Side-chain variation in a minibinder against an ester cyclase

The target was an ester cyclase from Pseudomonadota, with the sequence: MSVNLSEIYRNYIACLNRQDWPNLGRFVDEDVHYNGAYVGLSGYRNMLAGDFLAIPDLRFDISLLICQPPHVASRLQFDCTPKGMLFGMPVNGRRVQFSENVFYEFRDARIRSVWSIIDKAAIAAQL

The starting minibinder had the sequence: SDEEKRRYVREALRALERLKERLEANPAYEGDAEFVEAMLESVREAIEKHPGDPARLYEVVKALADRVIERLF

Nothing was measured at the bench, and all structures and effects on binding described here were computed predictions.

The first trial, E70I in the binder's third helix, gave a large predicted loss. Glu70 had lain at the edge of the interface, just reaching the target's Phe87 and Lys120, and the isoleucine variant could not be placed reliably on the target. A carboxylate near that lysine may have mattered more than so light a contact suggested.

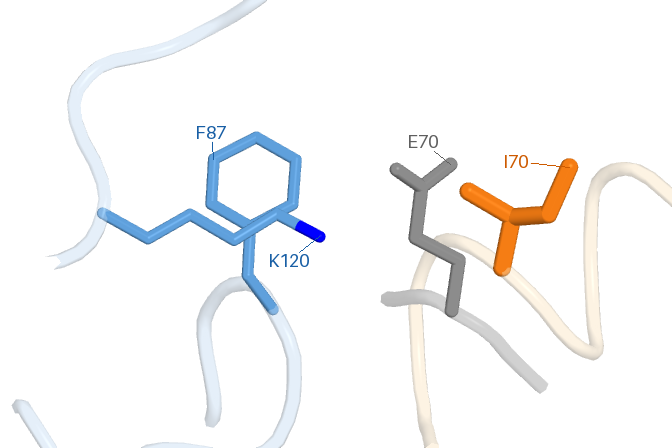
E70I beside target Phe87 and Lys120, with the old side chain gray, the new one orange and target residues blue. In every panel, a dashed line is a polar contact in that particular model; the discussion ignores those that don't recur across predictions.

R67N, in the same helix, left predicted binding essentially unchanged. Arg67 had made a hydrogen bond to target Tyr34 and a salt bridge to Asp51, whereas the shorter asparagine kept only the packing against Met47. The two polar links apparently added little on balance, and the starting design remained the current lead.

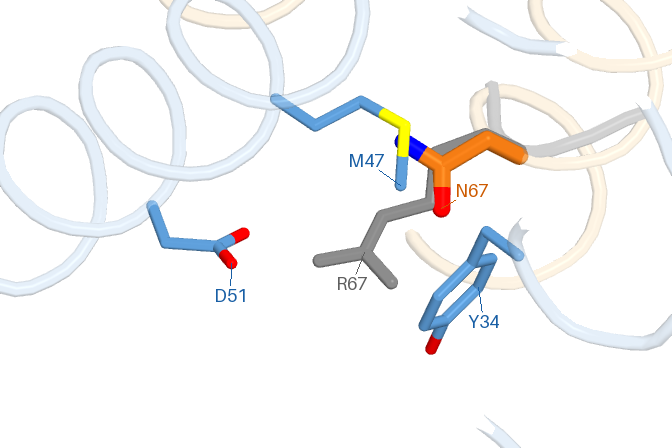
R67N with target Tyr34, Met47 and Asp51.

With E59I, also in helix 3, predicted binding was reduced. Glu59 had only grazed target Tyr38, and the variant had no dependable bound arrangement, so the contacts did not explain the loss.

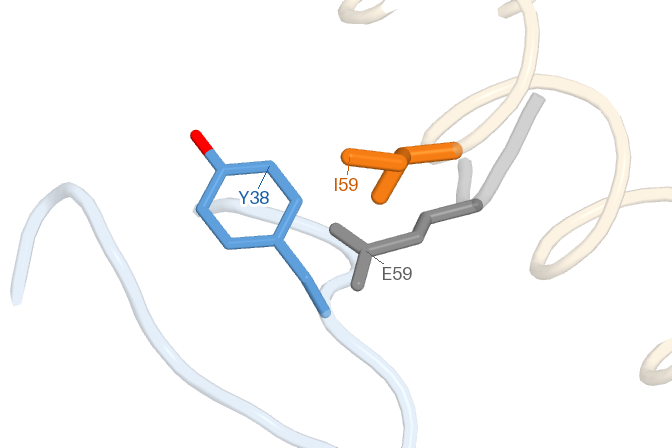
E59I beside target Tyr38.

E45L, in helix 2, made no appreciable difference to predicted binding. Glu45 had paired with target Arg45 and hydrogen-bonded to Asn46. Leucine merely brushed Asn46, and the bond from binder Arg67 to target Tyr34 also disappeared. Surface polar groups trade bonds to water for bonds to a partner, which may be why these were dispensable.

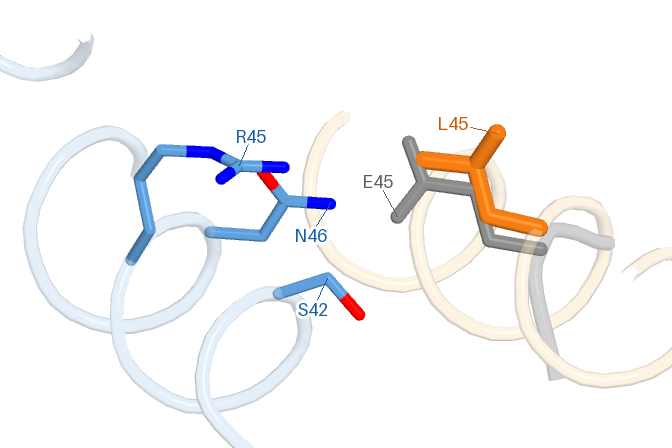
E45L with target Ser42, Arg45 and Asn46.

S42R, one turn earlier, sharply reduced predicted binding. The binder's Ser42 had rested against target Asn46 and hydrogen-bonded to it, but no convincing complex emerged with arginine. The long, charged side chain probably lacked room where serine had fitted.

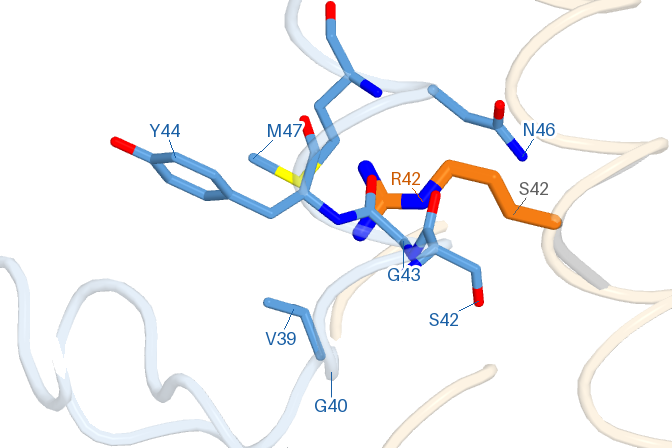
S42R overlaid on the earlier pose, near target Val39, Gly43, Asn46 and Met47.

The sixth trial, D32N near the start of helix 2, produced a large predicted gain. Asp32 had lain against target Gly84 and hydrogen-bonded to the backbone of Met85. Asparagine retained a bond to that backbone and packed against Met85 itself, while binder Arg71 lost its packing with target Leu86. An amide is about the size of a carboxylate, but is less costly to bury and can donate hydrogen bonds, which plausibly suited this loop. The variant became the current lead.

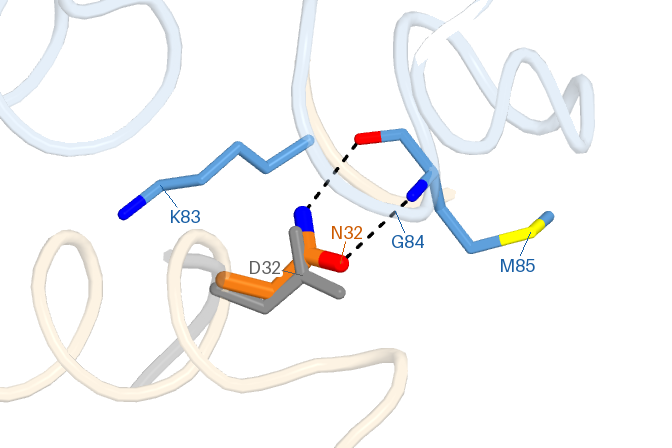
D32N beside target Lys83, Gly84 and Met85.

On that background, S42Q caused a large predicted loss. Serine's hydrogen bond and packing with target Asn46 gave way to a complex too uncertain to interpret. Since glutamine is neutral, size seemed a likelier problem than charge at this position.

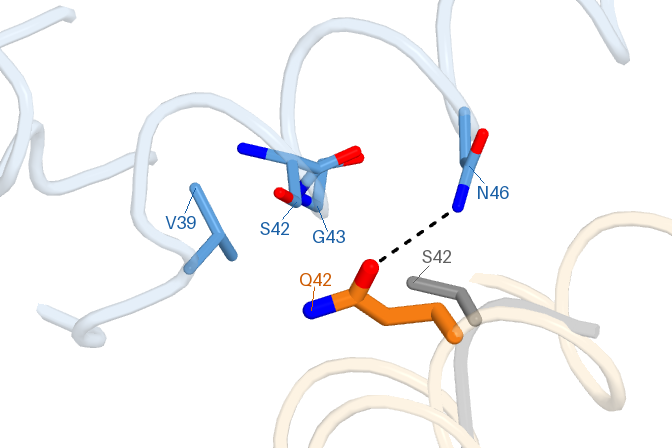
S42Q with target Val39, Ser42, Gly43 and Asn46.

Predicted binding was greatly reduced by A63Y in helix 3. Ala63 had lightly touched target Ala37, Tyr38, Val39 and Met47. Tyrosine packed against Tyr34, Ala37 and Val39, and binder Phe35 gained contact with target Asp51, but binder Arg67 lost its salt bridge. R67N had shed that bridge without penalty, so crowding by the ring was the more plausible cause.

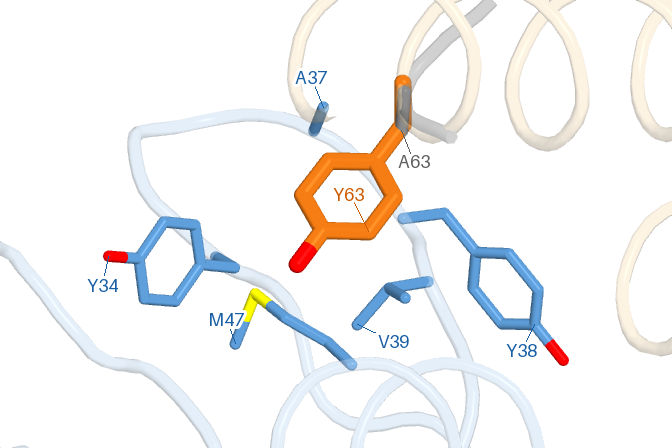
A63Y among target Tyr34, Ala37, Tyr38, Val39 and Met47.

R71Q, near the end of helix 3, improved predicted binding. Arg71 had formed a salt bridge with target Asp51 and met Phe87 through packing and a main-chain hydrogen bond. Gln71 made main-chain bonds to both Phe87 and Gly88. Elsewhere, binder Phe35 settled against target Asp51 and binder Glu59 bonded to the backbone of target Tyr38, while binder Arg67 lost its bond to target Tyr34. A smaller, uncharged residue may have let the helix seat better against the loop. The mutation joined D32N in the current lead.

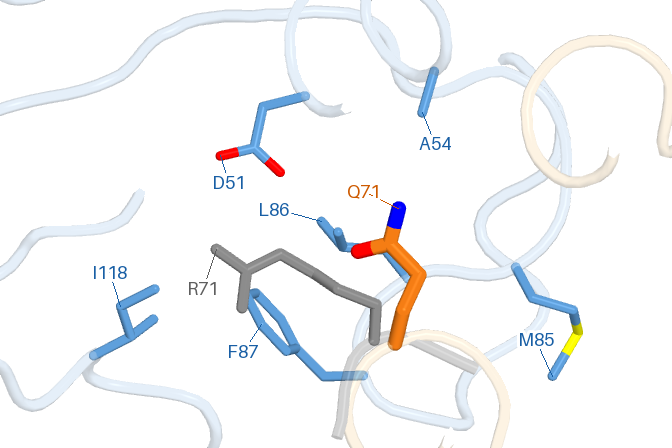
R71Q with target Asp51, Leu86 and Phe87.

The tenth trial combined F35N/F73H and gave a large predicted loss. Phe35 in helix 2 had covered target Gly50 and Asp51, while the binder's terminal Phe73 scarcely reached target Gly88. The variant's position on the target was uncertain, and the loss could not be assigned to either mutation.

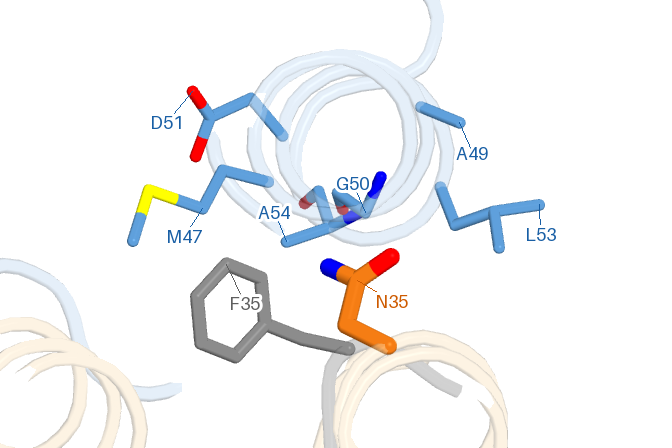
F35N overlaid on the earlier pose, near target Met47, Gly50, Asp51 and Ala54.

G31E/N32E strongly reduced predicted binding. Binder Gly31 had skimmed target Leu53, Ala54 and Lys83, and its neighbour Asn32 had held target Met85. With two glutamates, no reliable complex was obtained. Added bulk and the return of negative charge were plausible causes, consistent with D32N, although neither mutation was tested alone.

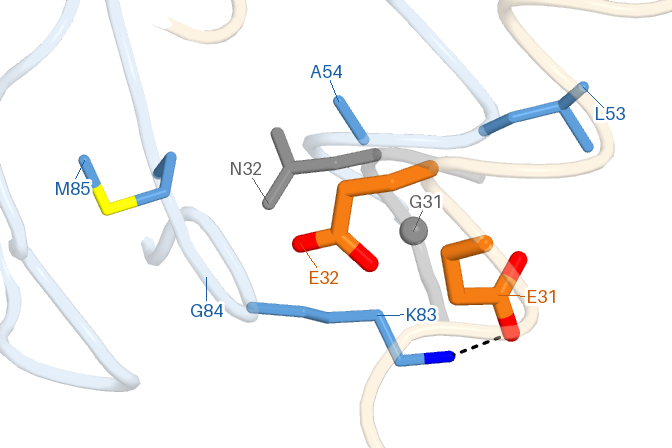
G31E/N32E with target Leu53, Ala54, Lys83, Gly84 and Met85.

For S42N/L72D, the result was a large predicted loss. The pair replaced the serine bonded to target Asn46 and a helix 3 leucine lying just within reach of target Met85 and Gly88, leaving the binding mode unresolved. This agreed with the other enlargements of binder Ser42, but the new aspartate could also have been responsible.

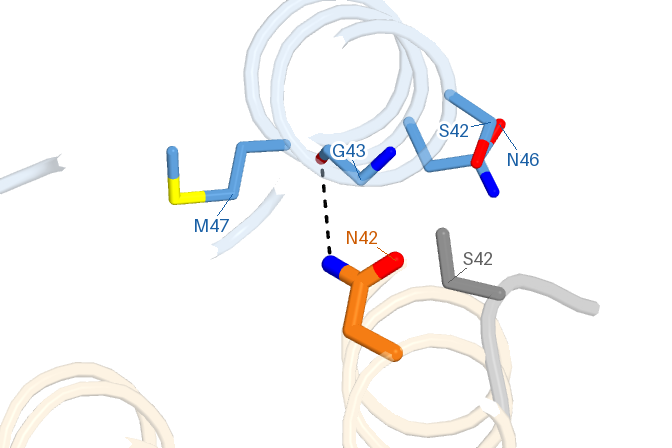
S42N with target Ser42, Gly43, Asn46 and Met47.

A38M/L64M brought a predicted gain. In helix 2, Ala38 had hardly reached target Asn46 and Gly50, whereas methionine lay across Asn46, Ala49, Gly50 and Leu53. In helix 3, Leu64 had grazed target Gly43 and Met47, and methionine packed against both and against Val39. Binder Ser42 lost its packing with target Asn46 but kept the hydrogen bond. Glycines leave shallow hollows on a helix, which these flexible nonpolar chains appeared to fill. Both mutations entered the current lead, their separate shares unknown.

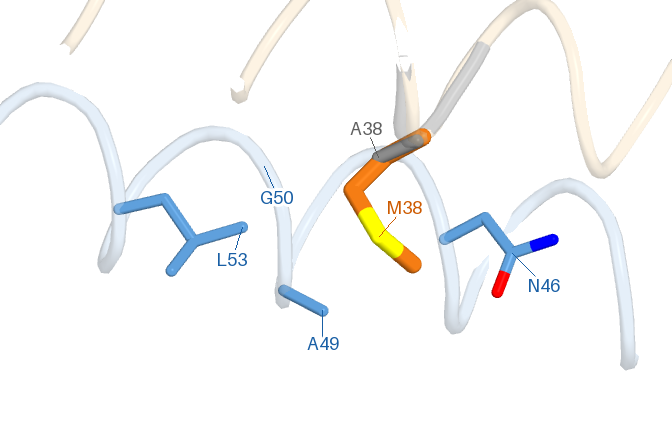
A38M against target Asn46, Ala49, Gly50 and Leu53.

Predicted binding held steady with E59D, which was not retained. Both acids only brushed target Tyr38. Taken with E59I, this suggested that polarity or charge mattered more here than length.

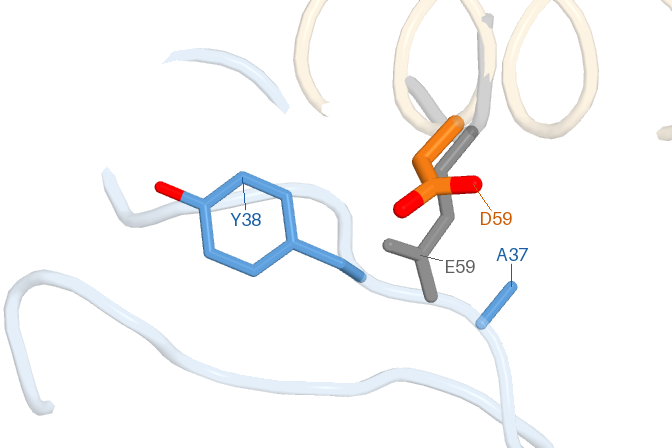
E59D beside target Ala37 and Tyr38.

M38L reduced predicted binding. Leucine kept the packing with target Ala49 and Leu53 but not with Asn46 and Gly50. Binder Phe35 also lost contact with target Asp51, and binder Glu45 moved its hydrogen bond from target Asn46 to target Ser42. Methionine's unbranched reach seemed to count, beyond its hydrophobicity.

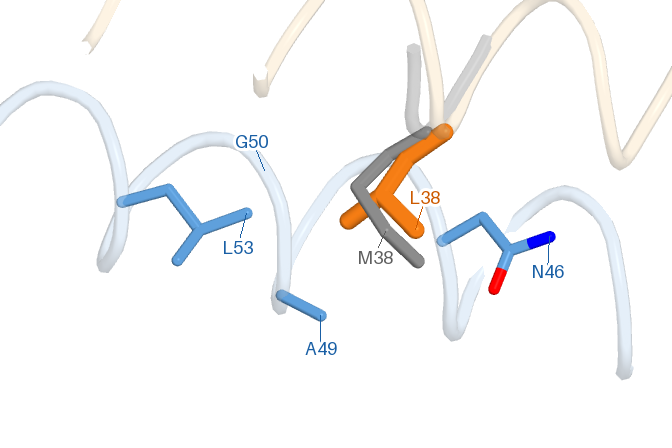
M38L against target Asn46, Ala49, Gly50 and Leu53.

Q71M was about neutral for predicted binding, and glutamine stayed. Methionine preserved the main-chain bonds to target Phe87 and Gly88 and added packing with Leu86 and Phe87, while binder Phe35 drew away from target Asp51. Either uncharged side chain apparently served when the backbone pairing was intact.

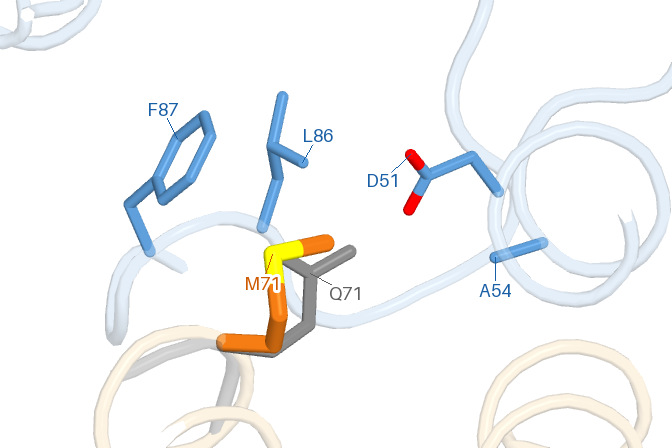
Q71M with target Asp51, Ala54, Leu86 and Phe87.

N32Y/Q71E led to a large predicted loss. Tyr32 exchanged packing with target Met85 for Ala54 and Gly84, and bonded to the backbones of Gly84 and Met85. Binder Glu71 touched target Leu86 and kept the main-chain bond to Gly88, but not to Phe87. The binder's Met38, Glu45 and Glu70 gained hydrogen bonds, while its Tyr29, Glu34 and Phe35 lost packing. The bulky ring, or an acid near target Asp51, may have disturbed the fit despite the extra bonds.

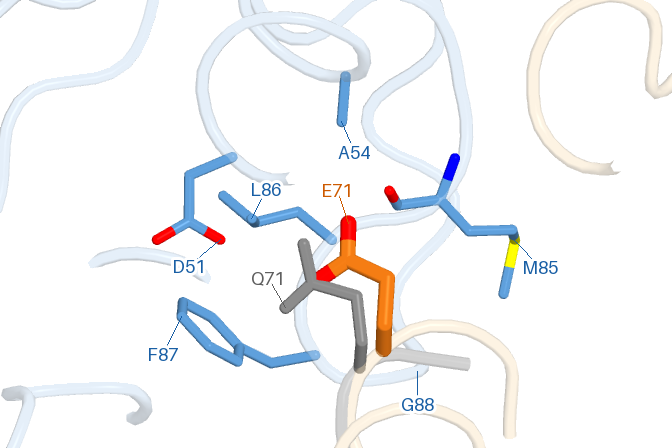
Q71E with target Asp51, Leu86, Phe87 and Gly88.

After F35A, predicted binding was much as before, and the current lead stood. Alanine still touched target Gly50 but no longer Asp51, while binder Arg67 regained its bond to target Tyr34 and binder Gln71 packed against target Phe87. The ring thus seemed dispensable, so the F35N/F73H loss more likely arose from introducing asparagine or from the change at position 73.

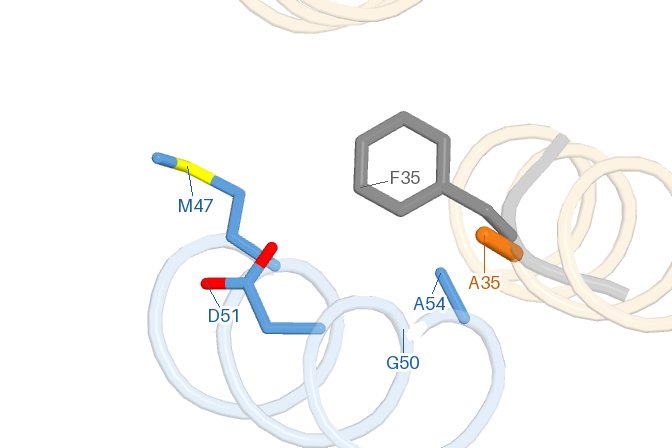
F35A with target Met47, Gly50, Asp51 and Ala54.

A28H, in the loop before helix 2, left predicted binding about level and was not kept. Alanine had lightly touched target Lys83 and Gly84, and histidine packed against Asn92 and hydrogen-bonded to it. This peripheral contact appeared to add little.

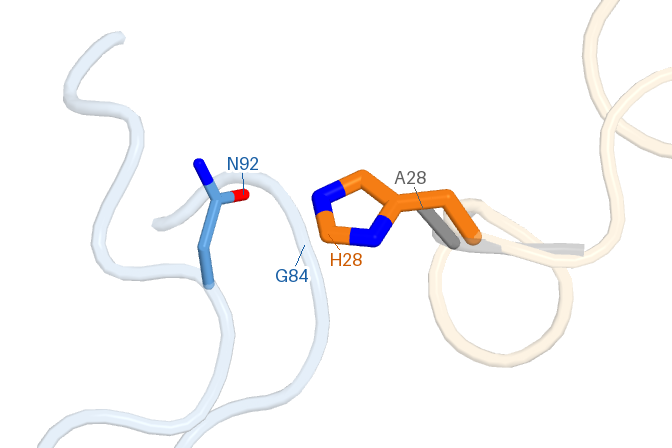
A28H with target Gly84 and Asn92.

The best design overall carried D32N/A38M/L64M/R71Q, with a confidently modelled interface and predicted binding greatly improved over the start. Its sequence was: SDEEKRRYVREALRALERLKERLEANPAYEGNAEFVEMMLESVREAIEKHPGDPARLYEVVKAMADRVIEQLF

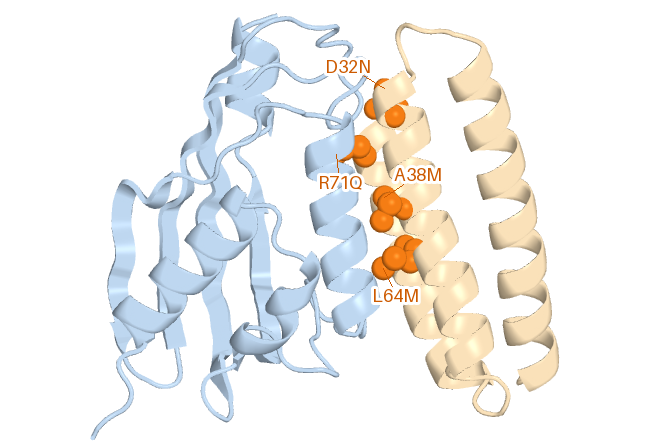
The final complex, with the target pale blue, the binder pale orange and the side chains that differ from the start as orange spheres.

Overall, the predictions favored two binder helices fitted closely to the target's helix around Gly43 to Leu53 and its loop from Gly84 to Gly88. Against the target helix, they favored flexible nonpolar side chains, with methionine preferred to leucine at binder position 38 and accompanied by Met64 and Met39, together with a small serine at 42 and alanine at 63. Against the loop, they favored uncharged residues that bonded to the backbone: asparagine at 32, and glutamine or methionine at 71. Acids were preferred to isoleucine at 59 and at 70, where the final design formed a salt bridge with target Lys120. The salt bridges from binder positions 45 and 67 and the ring at 35 were individually replaceable. The predictions argued against bulk at 42 and 63 and negative charge at 32 and, less certainly because the mutations came in pairs, against acids at 31, 71 and 72.